How does a binder grip a patch made mostly of loops, where polar groups, backbone included, lie among a few nonpolar side chains? Any polar group it buries gives up water and needs a new partner. That is the problem posed by this site on a DUF3298 domain-containing protein from Mycobacteriaceae. All structures and outcomes here are computed, and none has been checked by experiment.

Here is the target: MDDGELPGGFGSGVTRIGSGVVAGRIVLLWYGKGAAHPNQSLGTVVIATHTATPITVDDLYQDRAAAQARLRTLLPQLDTSGRLNESAVSGEDIDANWLPTSSGLEVYVSVAHVMGDYVVVTVPWDQIADQLRPGMLDVLRAD

And here is the starting nanobody: DVQLQASGGGSVQAGGSLRLSCVASQNVSSFDSVGWYRQVPGSQRERVALIFKGETDYAGSVEGRFTISRDNAKNSIYLQMNNLKPEDSAVYYCRAGKTRIYWGQGTQVTVSS

The predicted pose of the binder on its target:
């Protein structure tokens, strides 16, 4: 099991240290038994600094189903690589891997291995902020 | 700046074939992503075919009938469309790039029943 990197230069590390959250991702390379190519596994975590507890996707959105519908529309439009199709964004867990950034919500969408295992798309905050629970945007963006 | 010029559209009977071409003003080998999209009036553009870093992907509705390819020596991207159906009628746009994305002007495909 080796350290991995998604297309676009996304490797493991702490990605944000702010007054409201600390966040990071882990990308691992692994081989299935008999596989000709490695696979990549991804984990993301966002920790609220005041409570030292995770902010999960269920904590993030006021109405998760509505947020997912918004993301299914936005993610293919914002994906400059063109890798996201209807199938890639149709799953019930398309929003499960995410990180806050200064410019927006960074979403990690699972795709076939031949397409790089994950596509990373940043949704500008102004295109998703109305879907967040009250006060969440301020916590995620706090420096 | 890169310009993409699409051509090869036209009218054809159902079951027929067309080949679309897209010529880039600069070296197409530098692009990570090349693709074909289509749009009917009143709908959003849908991705039909993609080459991303040597790997291909197709919309389910065209898989087995359409083939995307590129010829780096001619700075060209192609879409071979076989066994055409009336629902394939649309304006077809090529798209290419790496970090910056460029679009062709479109070429009309009309398939009669």

At the outset, the binder's Ser33, Arg47 and Arg95 hydrogen-bond to the backbone of the target loop from Thr80 to Arg83, while its Leu50, Phe52 and Ile101 rest against the same stretch. We compare each mutant with the template, the best design so far.

We begin with R100G in CDR3, where the arginine has no lasting contact with the target. The substitution is predicted to be advantageous, and we keep it. Gly100 just grazes the target's Thr80, and the binder's Phe52 now reaches target Met115. Losing a bulky side chain may let the binder settle differently.

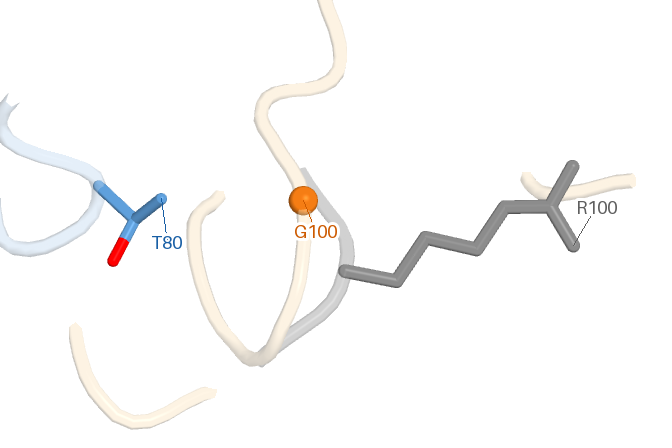
R100G is shown near target Thr80, with the old side chain gray, the new one orange and target residues blue. Here and below, any dashes link polar atoms that lie close in one sampled model; the text counts only contacts that most of the models share.

The next mutant pairs S33T with G97V. Ser33, in CDR1, hydrogen-bonds to the backbone of target Thr80 and Ser81, while Gly97, in CDR3, brushes Thr80. Predicted binding is greatly reduced. No reliable bound arrangement emerges. Either branched side chain could crowd the target loop, but this pair cannot tell us which.

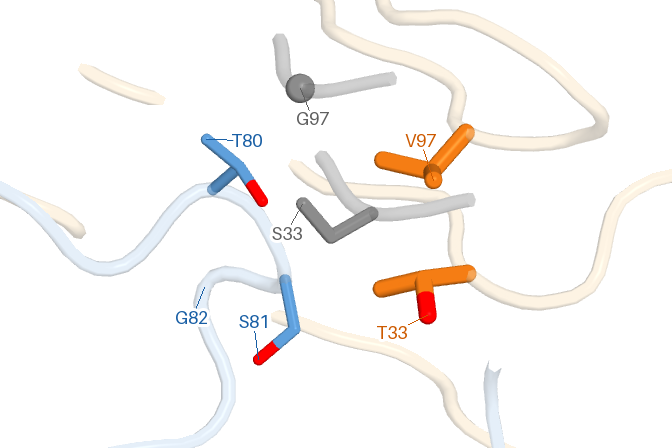
S33T and G97V appear with target Thr80, Ser81 and Gly82.

In CDR2, D57N removes the charge from an aspartate that lightly touches target Met115. The modelled interaction gets weaker. Asn57 lies against Met115 and the binder's Ile101 gains target Leu78, but its Phe52 loses Met115 and its Glu55 loses target Val114. Those losses may outweigh the gains.

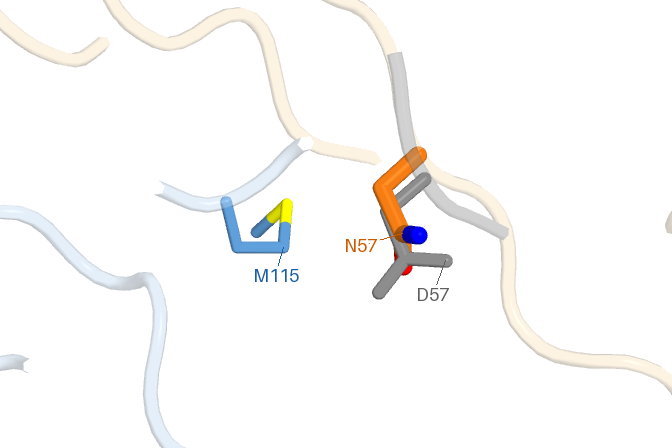
D57N is drawn beside target Met115.

F52W enlarges a CDR2 ring that sits against the target's Ser81, Arg83 and Met115. This is predicted to improve binding, and the mutant becomes the template. Tryptophan keeps Arg83 and Met115, gives up Ser81, and reaches target Pro7 and Gly116. Its broader face probably bridges these separate loops more fully.

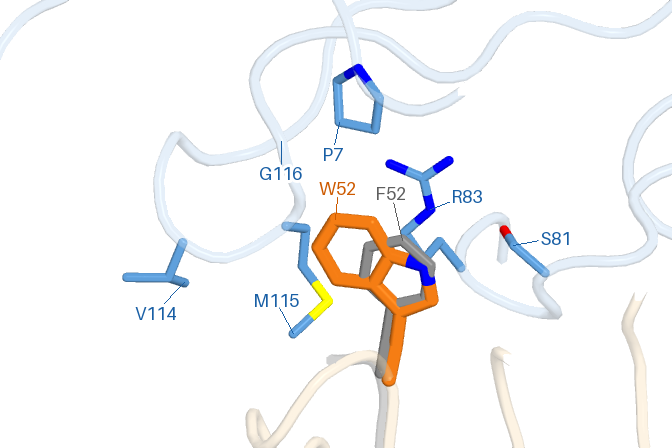
F52W is shown among target Pro7, Ser81, Arg83, Met115 and Gly116.

Now take D57P with K98T. Asp57 skims the target's Asn85 and Met115, and Lys98, in CDR3, uses its backbone to hydrogen-bond with target Thr80. Predicted binding is improved, so both substitutions go forward. Pro57 nestles against Met115, while Thr98 retains only a glancing contact with Thr80. A nonpolar ring beside methionine is a plausible gain, though we cannot credit either change alone.

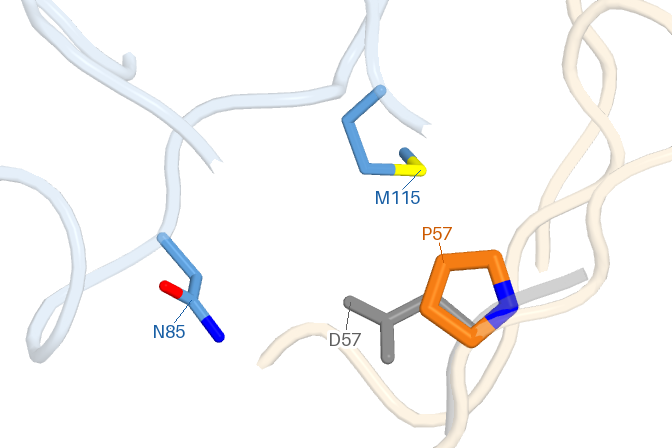
D57P appears with target Asn85 and Met115.

R95H replaces the CDR3 arginine that hydrogen-bonds to the backbone of target Asp79 and Thr80. It is predicted to be severely damaging. The binder can no longer be placed with confidence. Histidine is shorter and mostly neutral, so it probably cannot serve backbone carbonyls as arginine does.

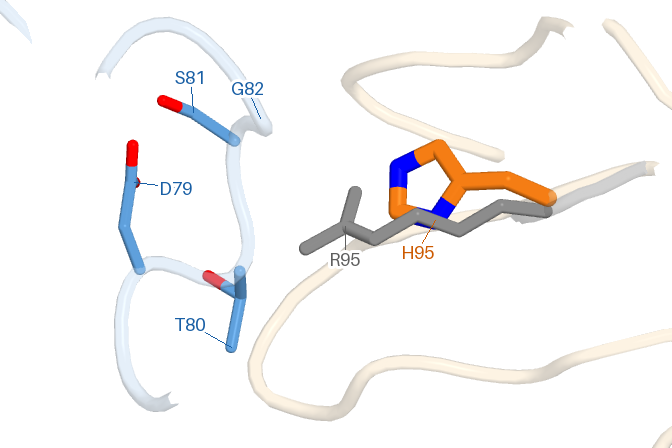
R95H is overlaid on the template's pose beside target Asp79 through Gly82.

With W52Q, an amide replaces the ring lying against target Pro7, Arg83 and Met115. The modelled interaction gets much weaker, and no convincing complex forms. Glutamine likely lacks the flat surface needed to cover those residues together.

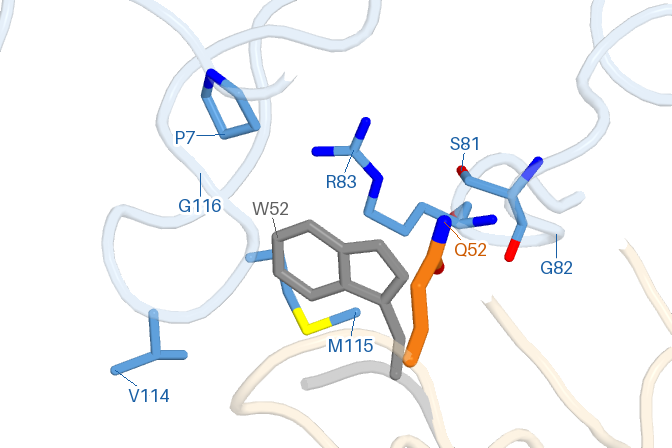
W52Q is laid onto the template's pose near target Pro7, Arg83 and Met115.

Consider L50F combined with R95K. Leu50, in CDR2, leans on target Gly82 and Arg83, and Arg95 holds the backbone of target Asp79 and Thr80. Together they are predicted to impair binding severely, leaving the binder's position uncertain. Phenylalanine may be too bulky, and lysine keeps the charge without arginine's planar array of hydrogen-bond donors. Either could be responsible.

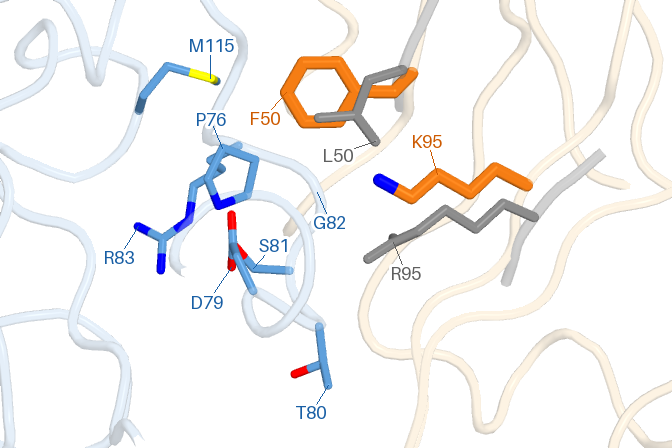
L50F and R95K are drawn with target Pro76, Asp79 through Arg83, and Met115.

Another pair is L50H and T99I, changing that same leucine over target Gly82 and Arg83 and a CDR3 threonine at the edge of target Thr80. Predicted binding is sharply reduced, with no dependable docking geometry. As with phenylalanine, a rigid ring may fit poorly where leucine sits, although T99I could contribute.

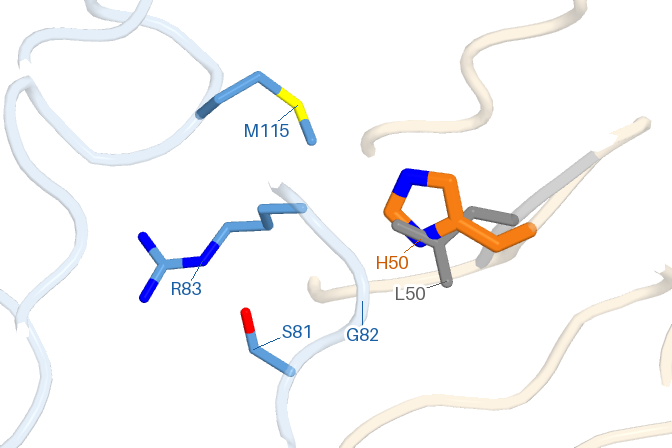
L50H is superimposed on the template's pose with target Ser81, Gly82, Arg83 and Met115.

I101R puts a charge where a CDR3 isoleucine meets target Leu78 and Thr80. The substitution is predicted to be highly damaging, and the model finds no trustworthy placement. A long, strongly hydrated side chain is probably a poor partner for leucine and the methyl group of threonine.

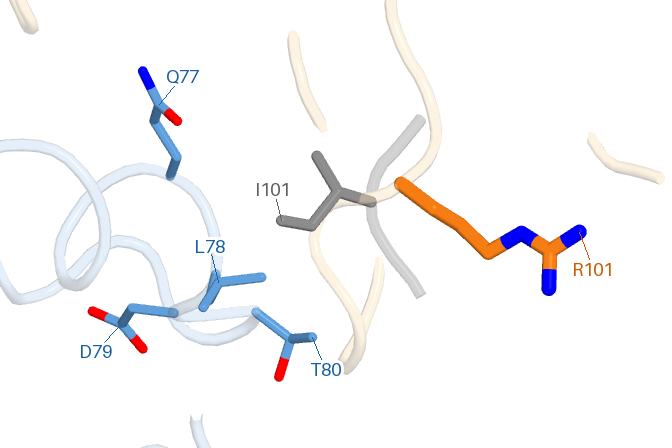
I101R is placed on the template's pose alongside target Gln77 through Thr80.

Here is S33T alone, adding a methyl group to the serine that bonds to the backbone of target Thr80 and Ser81. The modelled interaction becomes far weaker. Thr33 still touches Ser81 and bonds to its backbone, but the bond to Thr80 is gone. The methyl may disturb how the hydroxyl sits, and it needs no help from G97V to do harm.

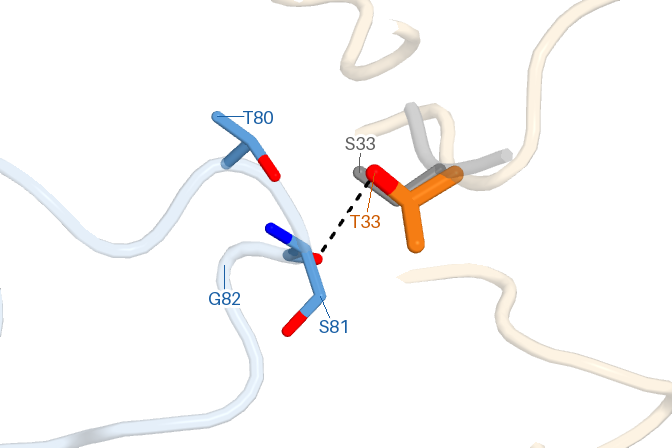
S33T is shown next to target Thr80, Ser81 and Gly82.

E55Y exchanges a CDR2 glutamate, which lies along target Val114 and Met115, for an aromatic residue. Predicted binding is reduced. Tyrosine keeps Val114 but loses Met115, perhaps because a stiff ring follows this surface less well than a flexible chain.

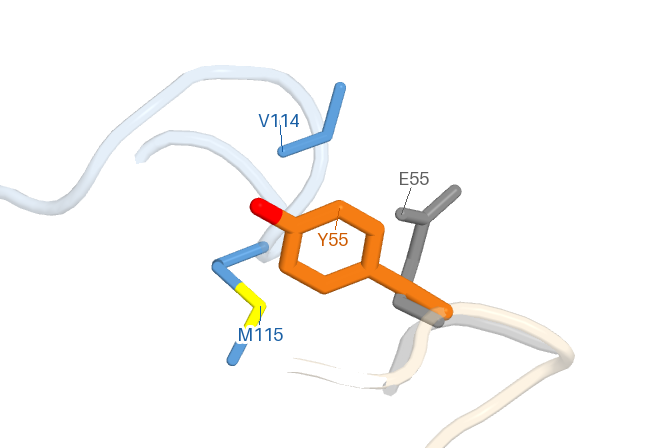
E55Y appears beside target Val114 and Met115.

W52D sets a short acid in place of the tryptophan spanning target Pro7, Arg83 and Met115. This is predicted to impair binding greatly, and no well-defined complex results. Any attraction to Arg83 apparently fails to make up for the missing ring.

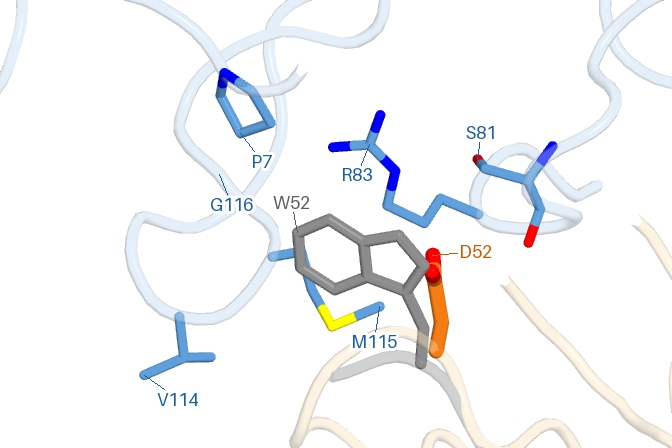
W52D is overlaid on the template's pose among target Pro7, Arg83 and Met115.

What about S33L, at the serine bonded to the backbone of target Thr80 and Ser81? Predicted binding falls steeply, and the binder has no credible position. Leucine removes the hydroxyl and adds bulk. Taken with threonine, this suggests a spot with little room to spare.

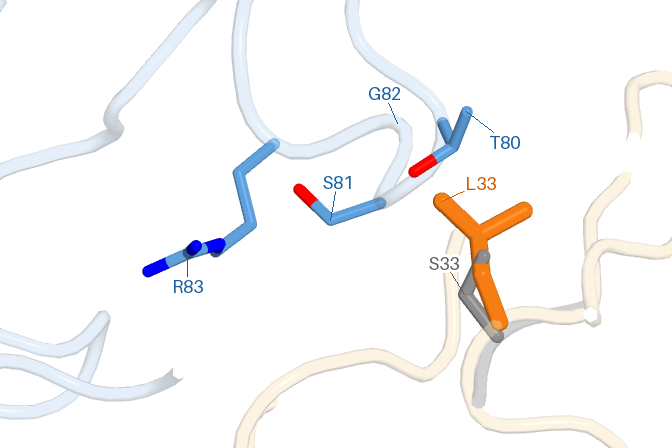
S33L is laid onto the template's pose by target Thr80 through Arg83.

Next, W52F comes with E55S. The tryptophan covers target Pro7, Arg83 and Met115, and the glutamate touches target Val114 and Met115. The modelled interaction gets much weaker. Phe52 contacts target Ser81 and Arg83, and Ser55 hydrogen-bonds to the backbone of Val114, but neither holds Met115. Lost packing is a likely cause, in keeping with the earlier preference for tryptophan, though each substitution's share is unknown.

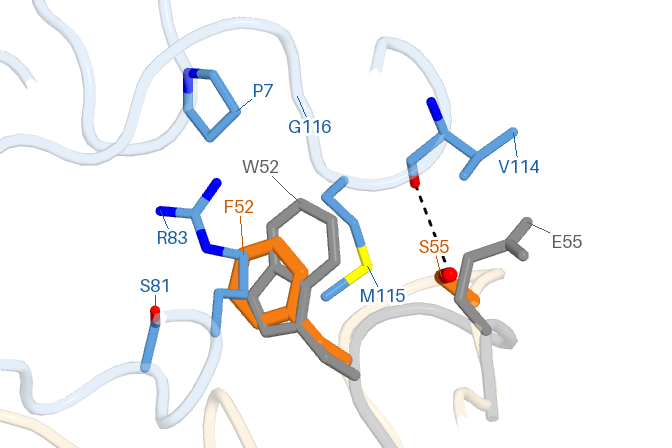
W52F and E55S are drawn with target Pro7, Ser81, Arg83, Val114 and Met115.

P57F puts a larger nonpolar ring where proline meets target Met115. It is predicted to be damaging. Phe57 reaches both Val114 and Met115 on the target, and the binder's Trp52 gains target Ser81, but its Glu55 loses Val114 and Met115. The new ring seems to win its contacts at a neighbour's expense.

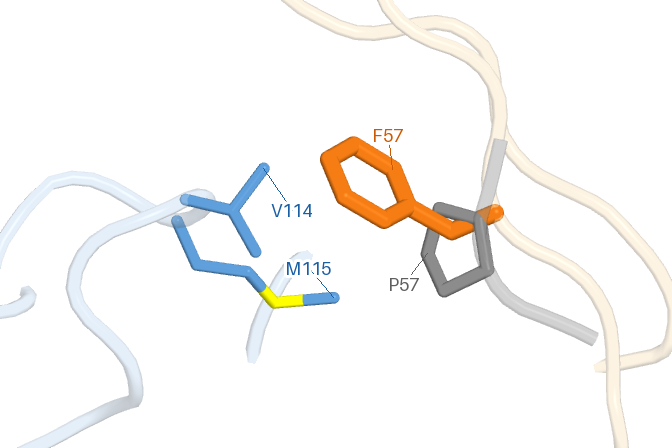
P57F is shown with target Val114 and Met115.

The best design overall therefore carries F52W, D57P, K98T and R100G. Its predicted binding is much improved over the start, and its interface is modelled with moderate confidence.

Its sequence is: DVQLQASGGGSVQAGGSLRLSCVASQNVSSFDSVGWYRQVPGSQRERVALIWKGETPYAGSVEGRFTISRDNAKNSIYLQMNNLKPEDSAVYYCRAGTTGIYWGQGTQVTVSS

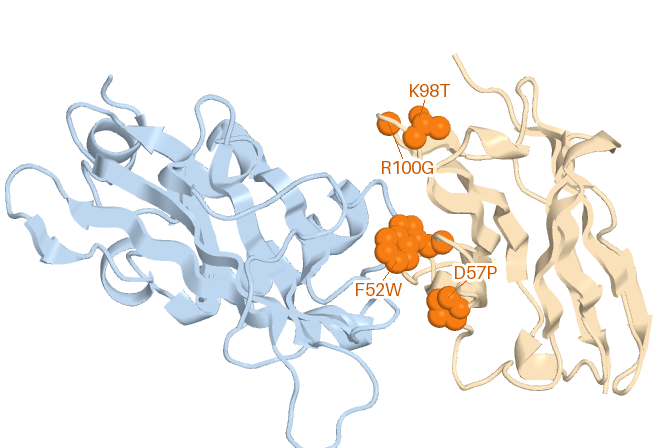
The whole final complex shows the target in pale blue and the binder in pale orange, with side chains that differ from the start as orange spheres.

So what does this target want? Along its backbone from Asp79 to Arg83, the predictions favor well-placed hydrogen-bond donors: a small serine at binder position 33 and arginine at 95. The binder's framework Arg47 bonds there too, though it is never varied. Beside these, they favor aliphatic side chains, with Ile101 against target Leu78 and Thr80 and, on the evidence of paired substitutions only, Leu50 against target Gly82 and Arg83.

Around the target's Met115, they favor a broad tryptophan at binder position 52, supported by Glu55 and a compact Pro57, the latter introduced together with Thr98. At binder position 100, glycine is preferred to arginine. They argue against extra bulk at 33, histidine at 95, small polar residues at 52, arginine at 101, and aromatic rings at 55 or 57. Here, a new contact has to be weighed against the ones it displaces.